Nanobody substitutions against a Bacillus YokE-like PH domain-containing protein

Our target is a YokE-like PH domain-containing protein from Bacillus.

Target sequence: MNTLLTEAKHMLHYDEIIISSIKCSLETFQYRGAARPGVLILTNQKLFFYGPNMLGKAMFEEYSYHEISTIKEQKNLFGTKISILYGTEWVKFKYIQSSNPEAFVEKVREKILLSK

Starting nanobody: EVQLVESGGGLVQPGGSLRLSCAASGFTVSIYPMAWFRQAPGKEREGVSGILTGFGTTYYADSVKGRFTISSDNAKNTVYLQMNSLRPEDTAVYYCARGRSFDPDDRGESRYNYWGKGTLVTVSS

Every structure and binding outcome here is a computed prediction, with no experiment behind it.

We begin with p.Ile31Thr/p.Pro33Ala in the nanobody's CDR1, numbering each chain sequentially. Ile31 rests against target Met11, Leu12 and His13, and Pro33 against target Phe60. The model says this pair weakens the interface, and it finds no reliable binding position. Both substitutions remove nonpolar surface, which may explain the loss, but we cannot separate them.

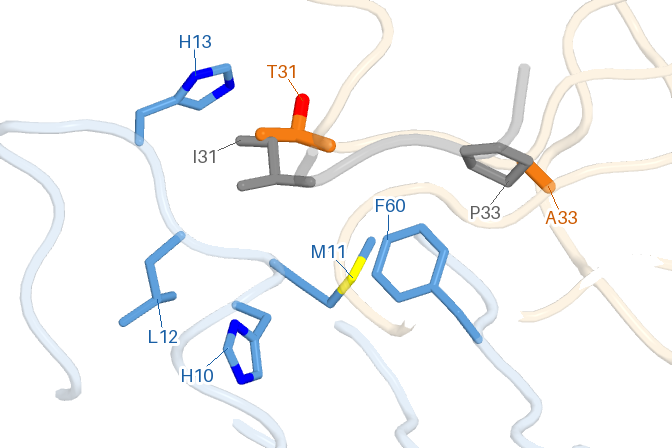
Here is p.Ile31Thr/p.Pro33Ala, with old side chains in gray, new ones in orange, and target residues including Met11, His13 and Phe60 in blue. Each close-up shows one of several predicted models, with close polar atoms joined by dashes; the discussion ignores those that don't recur across predictions.

Back on the starting design, we try p.Phe55Ser in CDR2. The ring of Phe55 touches target Glu7, His10, Met11, Tyr50, Asn53 and Ala58. The predicted verdict is detrimental, and the nanobody's placement becomes uncertain. A small polar serine probably cannot fill the space that the ring occupies.

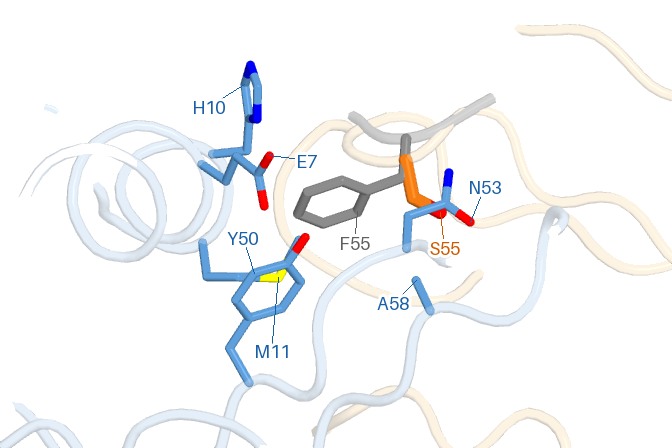
The p.Phe55Ser mutant is overlaid on the earlier pose, near target His10, Met11 and Tyr50.

Next comes p.Leu52Asp/p.Phe102Leu. Leu52 in CDR2 contacts target Met11, while Phe102 in CDR3 shares a backbone hydrogen bond with target Phe60. This mutant is expected to be less able to bind, and no dependable complex emerges. A charge beside methionine could be costly, as could losing the aromatic ring.

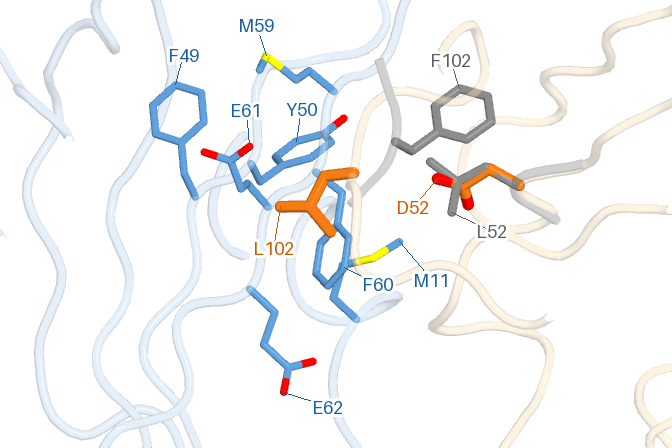
We see p.Leu52Asp/p.Phe102Leu superimposed on the earlier pose, with target Met11 and Phe60.

In p.Thr28Asn/p.Asp105Glu, we change a CDR1 threonine that grazes target His13 and a CDR3 aspartate that forms a salt bridge with target Lys57. Predicted binding is about steady. Asn28 still grazes the histidine and Glu105 keeps the bridge, as its conserved charge would suggest, although binder Tyr32 loses its contact with target His13. We carry neither substitution forward.

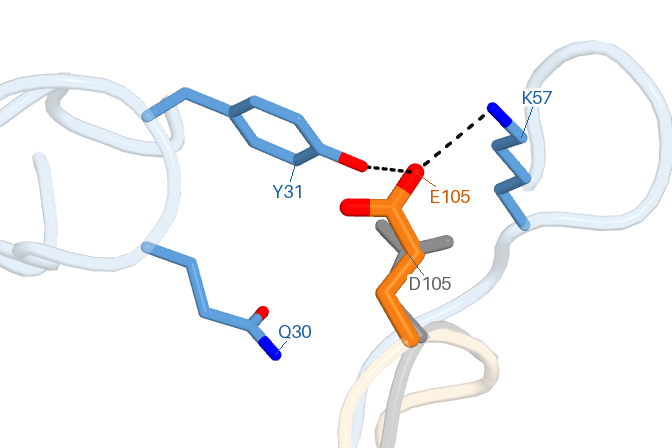
The p.Asp105Glu substitution appears with target Gln30, Tyr31 and Lys57.

Now take p.Thr57Ser in CDR2, where the threonine only brushes target Gly56. The model says this leaves the interface essentially intact. Ser57 makes no lasting contact, so the missing methyl group seems to matter little. The starting design remains the running best.

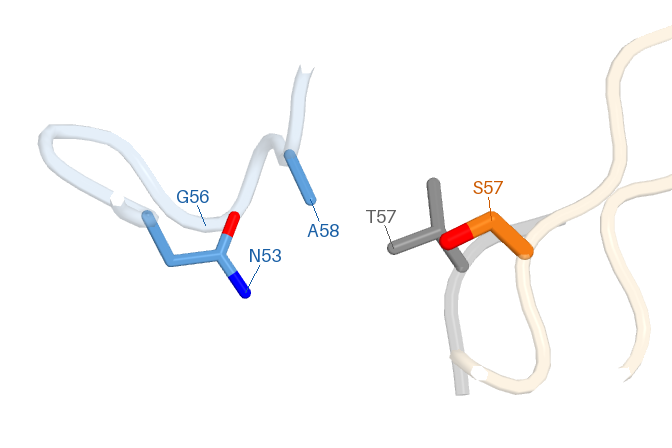
This is p.Thr57Ser beside target Asn53, Gly56 and Ala58.

With p.Pro33Met, we return to the CDR1 proline lying against target Phe60. The computed effect is harmful, with no trustworthy docking. Methionine is also hydrophobic, so that property alone seems insufficient. Proline's compact shape, or its restraint on the loop backbone, may be what counts.

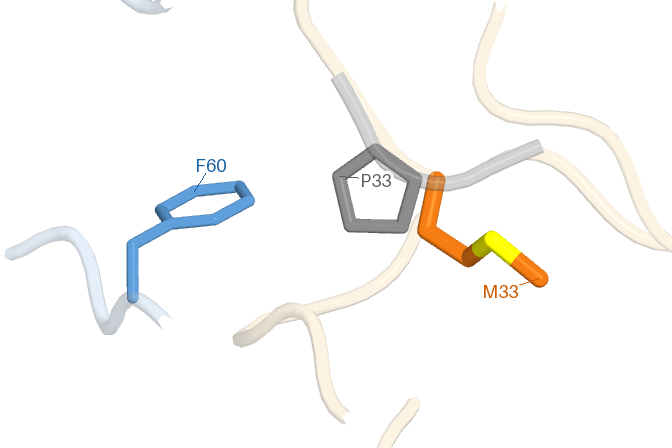
The p.Pro33Met substitution is drawn with target Phe60.

Consider p.Tyr32His/p.Phe55Trp. Tyr32 in CDR1 touches target His13, Phe60 and Glu62, and hydrogen bonds to that glutamate. Phe55 occupies the patch around target Met11 and Tyr50. The nanobody is predicted to bind less well, and its position is unresolved. Histidine may fall short of the glutamate, or tryptophan may be too bulky, even though both are aromatic.

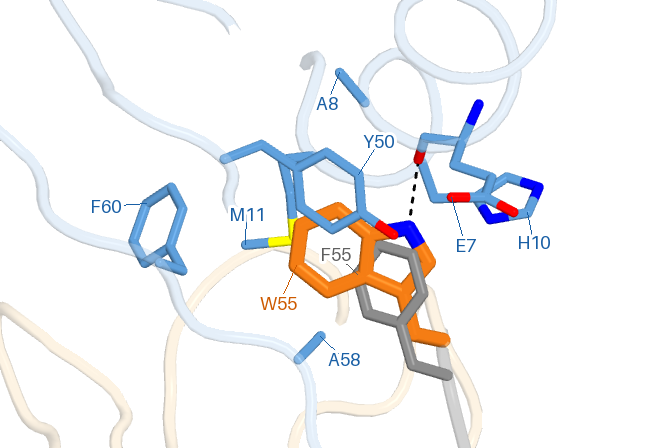
Here p.Phe55Trp sits among target His10, Met11, Tyr50 and Phe60.

The mutant p.Ile31Thr/p.Phe102Tyr alters the isoleucine facing target Met11 through His13, and the phenylalanine whose backbone pairs with target Phe60. Modelled binding is lower, with no firm arrangement to inspect. Each substitution puts a hydroxyl on a nonpolar side chain. Thr31 has now appeared in two weaker mutants, which is suggestive, but it is never tested alone.

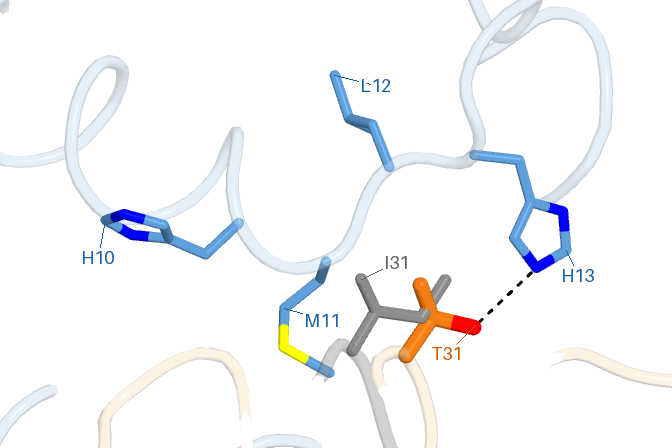
The view shows p.Ile31Thr with target His10, Met11, Leu12 and His13.

Within CDR3, we try p.Ser101Asn/p.Phe102Leu. Ser101 lies against target Glu61, next to the backbone bond from Phe102 to target Phe60. According to the model, the interface weakens and the nanobody has no clear seat. Closely paired backbones may leave little freedom in side-chain shape, though either substitution could be responsible.

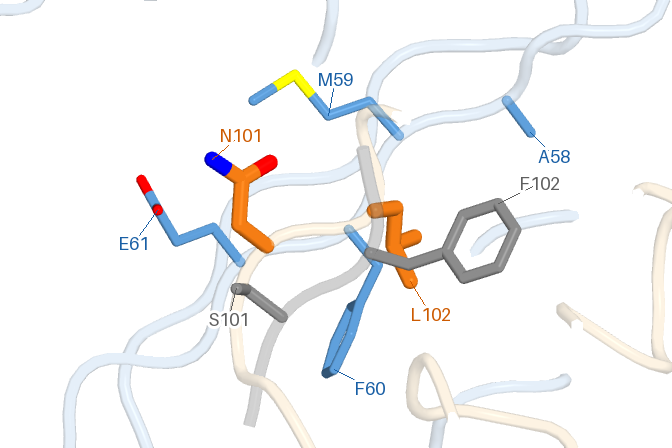
We see p.Ser101Asn/p.Phe102Leu alongside target Ala58 through Glu61.

Next is p.Thr28Ser/p.Thr57Val, at the threonines that lightly touch target His13 and Gly56, respectively. The predicted verdict is beneficial, and this becomes the running best. Ser28 still skims the histidine and Val57 has no stable contact, but binder Gly54 gains a backbone hydrogen bond to target His10. The substituted residues' own contacts do not explain the gain, so perhaps the loops settle differently.

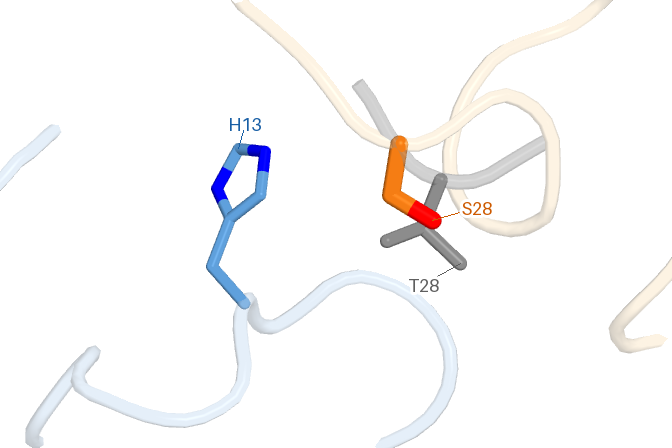
The p.Thr28Ser substitution is shown next to target His13.

On that background comes p.Arg100Tyr/p.Phe102Val. These CDR3 residues make backbone hydrogen bonds with target Glu62 and Phe60, respectively, and Phe102 now also leans on target Ala58 and Phe60. The mutant is expected to be far less able to bind, and it cannot be placed with confidence. Tyrosine and valine can both make the same backbone bonds in principle, so the original side chains probably supply something more.

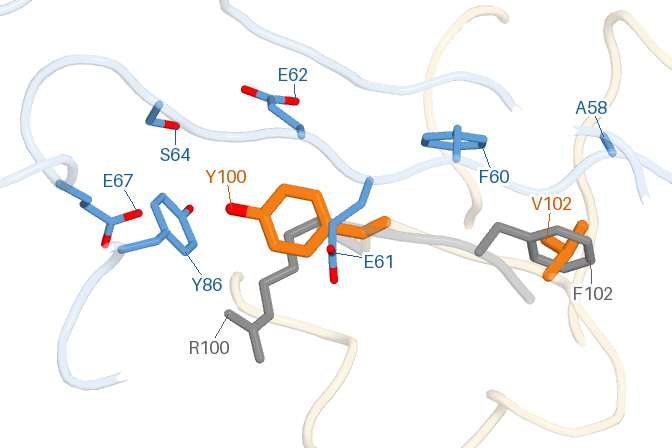
Here p.Arg100Tyr/p.Phe102Val is overlaid on the earlier pose, near target Ala58, Phe60 and Glu62.

Now we take p.Phe102Leu alone, replacing the ring that meets target Ala58 and Phe60. Predicted binding is much lower, without a credible bound arrangement. This isolates the position: leucine keeps the hydrophobic character but apparently cannot stand in for the flat ring. It may also account for some of the loss in the earlier mutants containing Leu102.

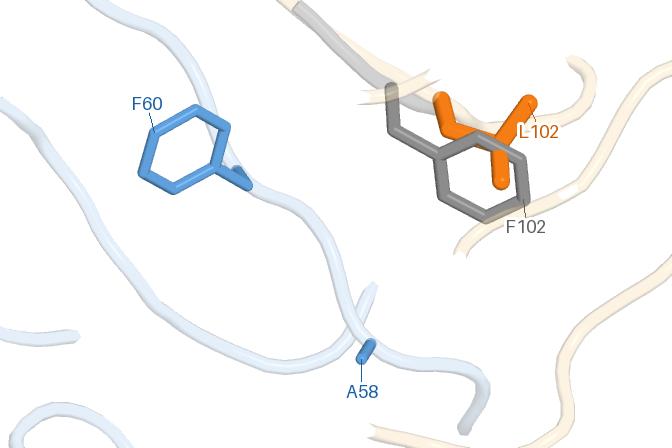
This is p.Phe102Leu with target Ala58 and Phe60.

We move to p.Leu52Ala/p.Asp105Ala. In the running best, Leu52 contacts target Phe60, and Asp105 only brushes target Asn53. The model says the pair strengthens the interface, so we keep both. Ala52 has no persistent contact, and Ala105 still brushes the asparagine. Elsewhere, binder Phe55 reaches target Phe60, Ser28 gains a backbone hydrogen bond to target His13, and Arg98 forms a salt bridge with target Glu62. Binder Ile31 and Tyr32 let go of target Leu12 and His13, respectively. Trimming the leucine may make room for Phe55, but neither alanine can take the credit alone.

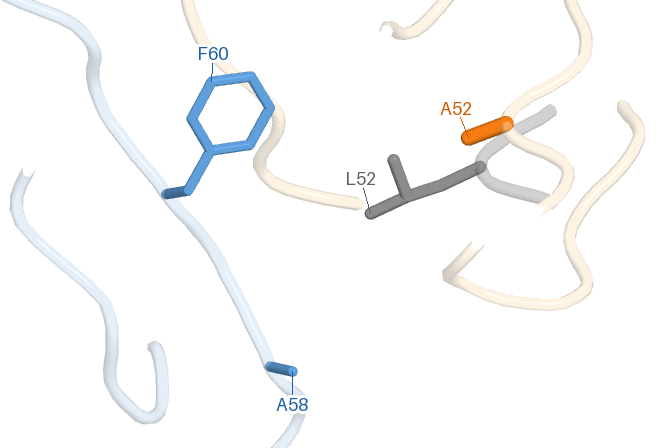
The p.Leu52Ala substitution appears beside target Ala58 and Phe60.

With p.Ile31Leu, we rearrange the CDR1 side chain that now touches target Met11 and His13. The computed verdict is strongly detrimental, and the docking is no longer well defined. These amino acids are isomers, so the site probably depends on shape, including isoleucine's branch close to the backbone.

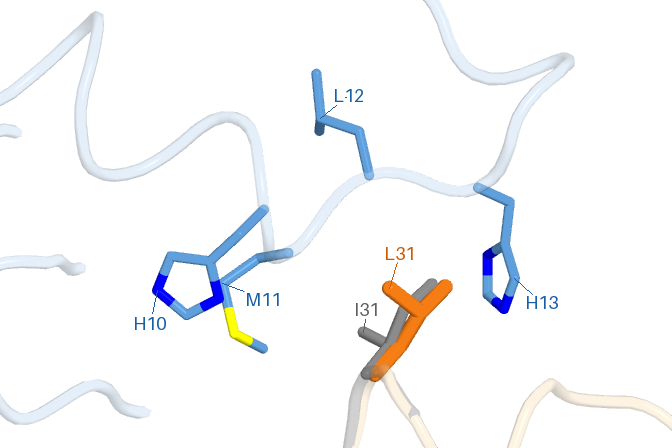
We see p.Ile31Leu superimposed on the earlier pose, with target His10 through His13.

Then comes p.Tyr32Phe/p.Phe55Glu. Tyr32 touches and hydrogen bonds to target Glu62, while Phe55 nestles among target His10, Met11, Tyr50, Ala58, Met59 and Phe60. The nanobody is predicted to bind far less well, with no reliable placement. One substitution removes a hydrogen-bonding hydroxyl and the other brings a charge to a largely nonpolar patch. Either could do the damage.

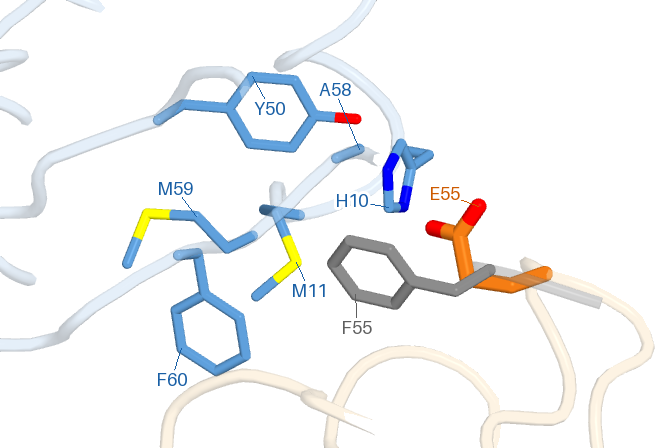
Here p.Phe55Glu is laid over the earlier pose, among target Met11, Tyr50, Met59 and Phe60.

At the base of CDR3, p.Arg98Tyr replaces the arginine that forms a salt bridge with target Glu62. Predicted binding is higher, giving us a new running best. Tyr98 itself has no consistent target contact. Binder Arg100 takes over the bridge and Tyr32 gains contacts with target Met11 and Phe60, while Ser28 loses its bond to target His13. The benefit is probably indirect, perhaps because the two arginines no longer compete for one glutamate.

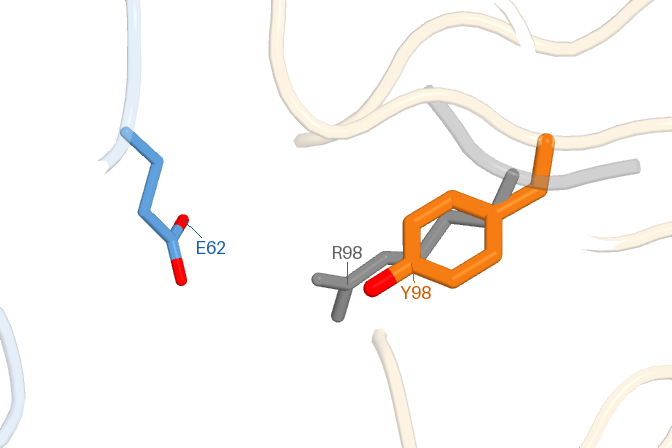
The p.Arg98Tyr substitution is drawn with target Glu62.

In CDR2, p.Thr53Ile changes a threonine with no regular target contact. The model says this greatly weakens the interface, so we leave it behind. Ile53 makes no regular contact either, and binder Arg111 gains a salt bridge with target Glu61. These contacts do not explain the loss, though the threonine may help shape its loop.

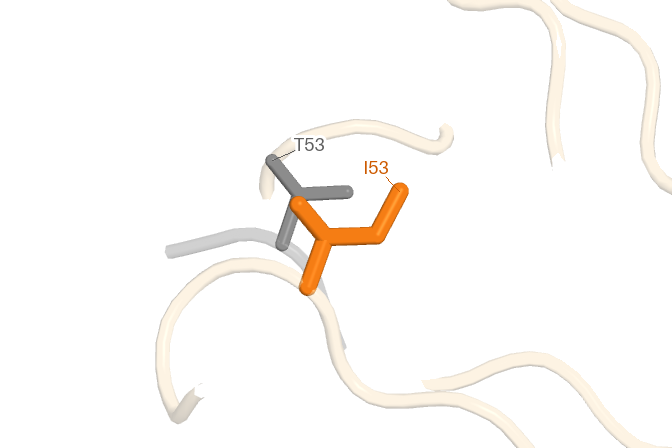
This is p.Thr53Ile, with no target residue near enough to draw.

The best design overall carries p.Thr28Ser/p.Leu52Ala/p.Thr57Val/p.Arg98Tyr/p.Asp105Ala. It is predicted to be far better than the starting nanobody, and its interface is modelled with confidence.

Final nanobody: EVQLVESGGGLVQPGGSLRLSCAASGFSVSIYPMAWFRQAPGKEREGVSGIATGFGVTYYADSVKGRFTISSDNAKNTVYLQMNSLRPEDTAVYYCAYGRSFDPADRGESRYNYWGKGTLVTVSS

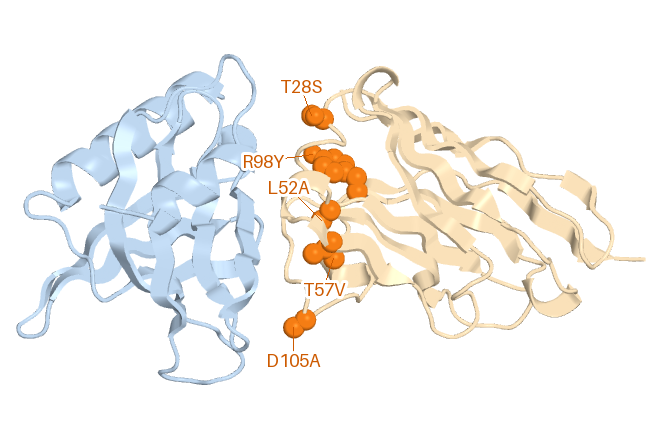
The whole final complex shows the target in pale blue, the binder in pale orange, and side chains that differ from the start as orange spheres.

So what does this target want? The predictions favor a closely fitted, largely nonpolar surface over target Met11 and Phe60. On the binder, that means a branched isoleucine at 31, a compact proline at 33, and phenylalanine rings at 55 and 102. Binder Tyr32 adds a ring and a hydrogen bond to target Glu62, while the Gly54 backbone bonds to target His10.

They also favor a CDR3 that pairs with the target's strand, through backbone bonds from binder Arg100 and Phe102 with a small Ser101 between them. In the final model, Arg100 also makes a salt bridge with target Glu62 and a hydrogen bond to target Ser64, and binder Asp103 pairs with target Arg36.

The predicted gains come from around this core, with small residues at binder positions 28, 52 and 105, valine at 57 and tyrosine at 98, though only the tyrosine is tested alone. The predictions argue against a small polar residue at 55, and probably a charged one too. They also discourage leucine at 31 or 102, methionine at 33 and isoleucine at 53, where being hydrophobic is not enough.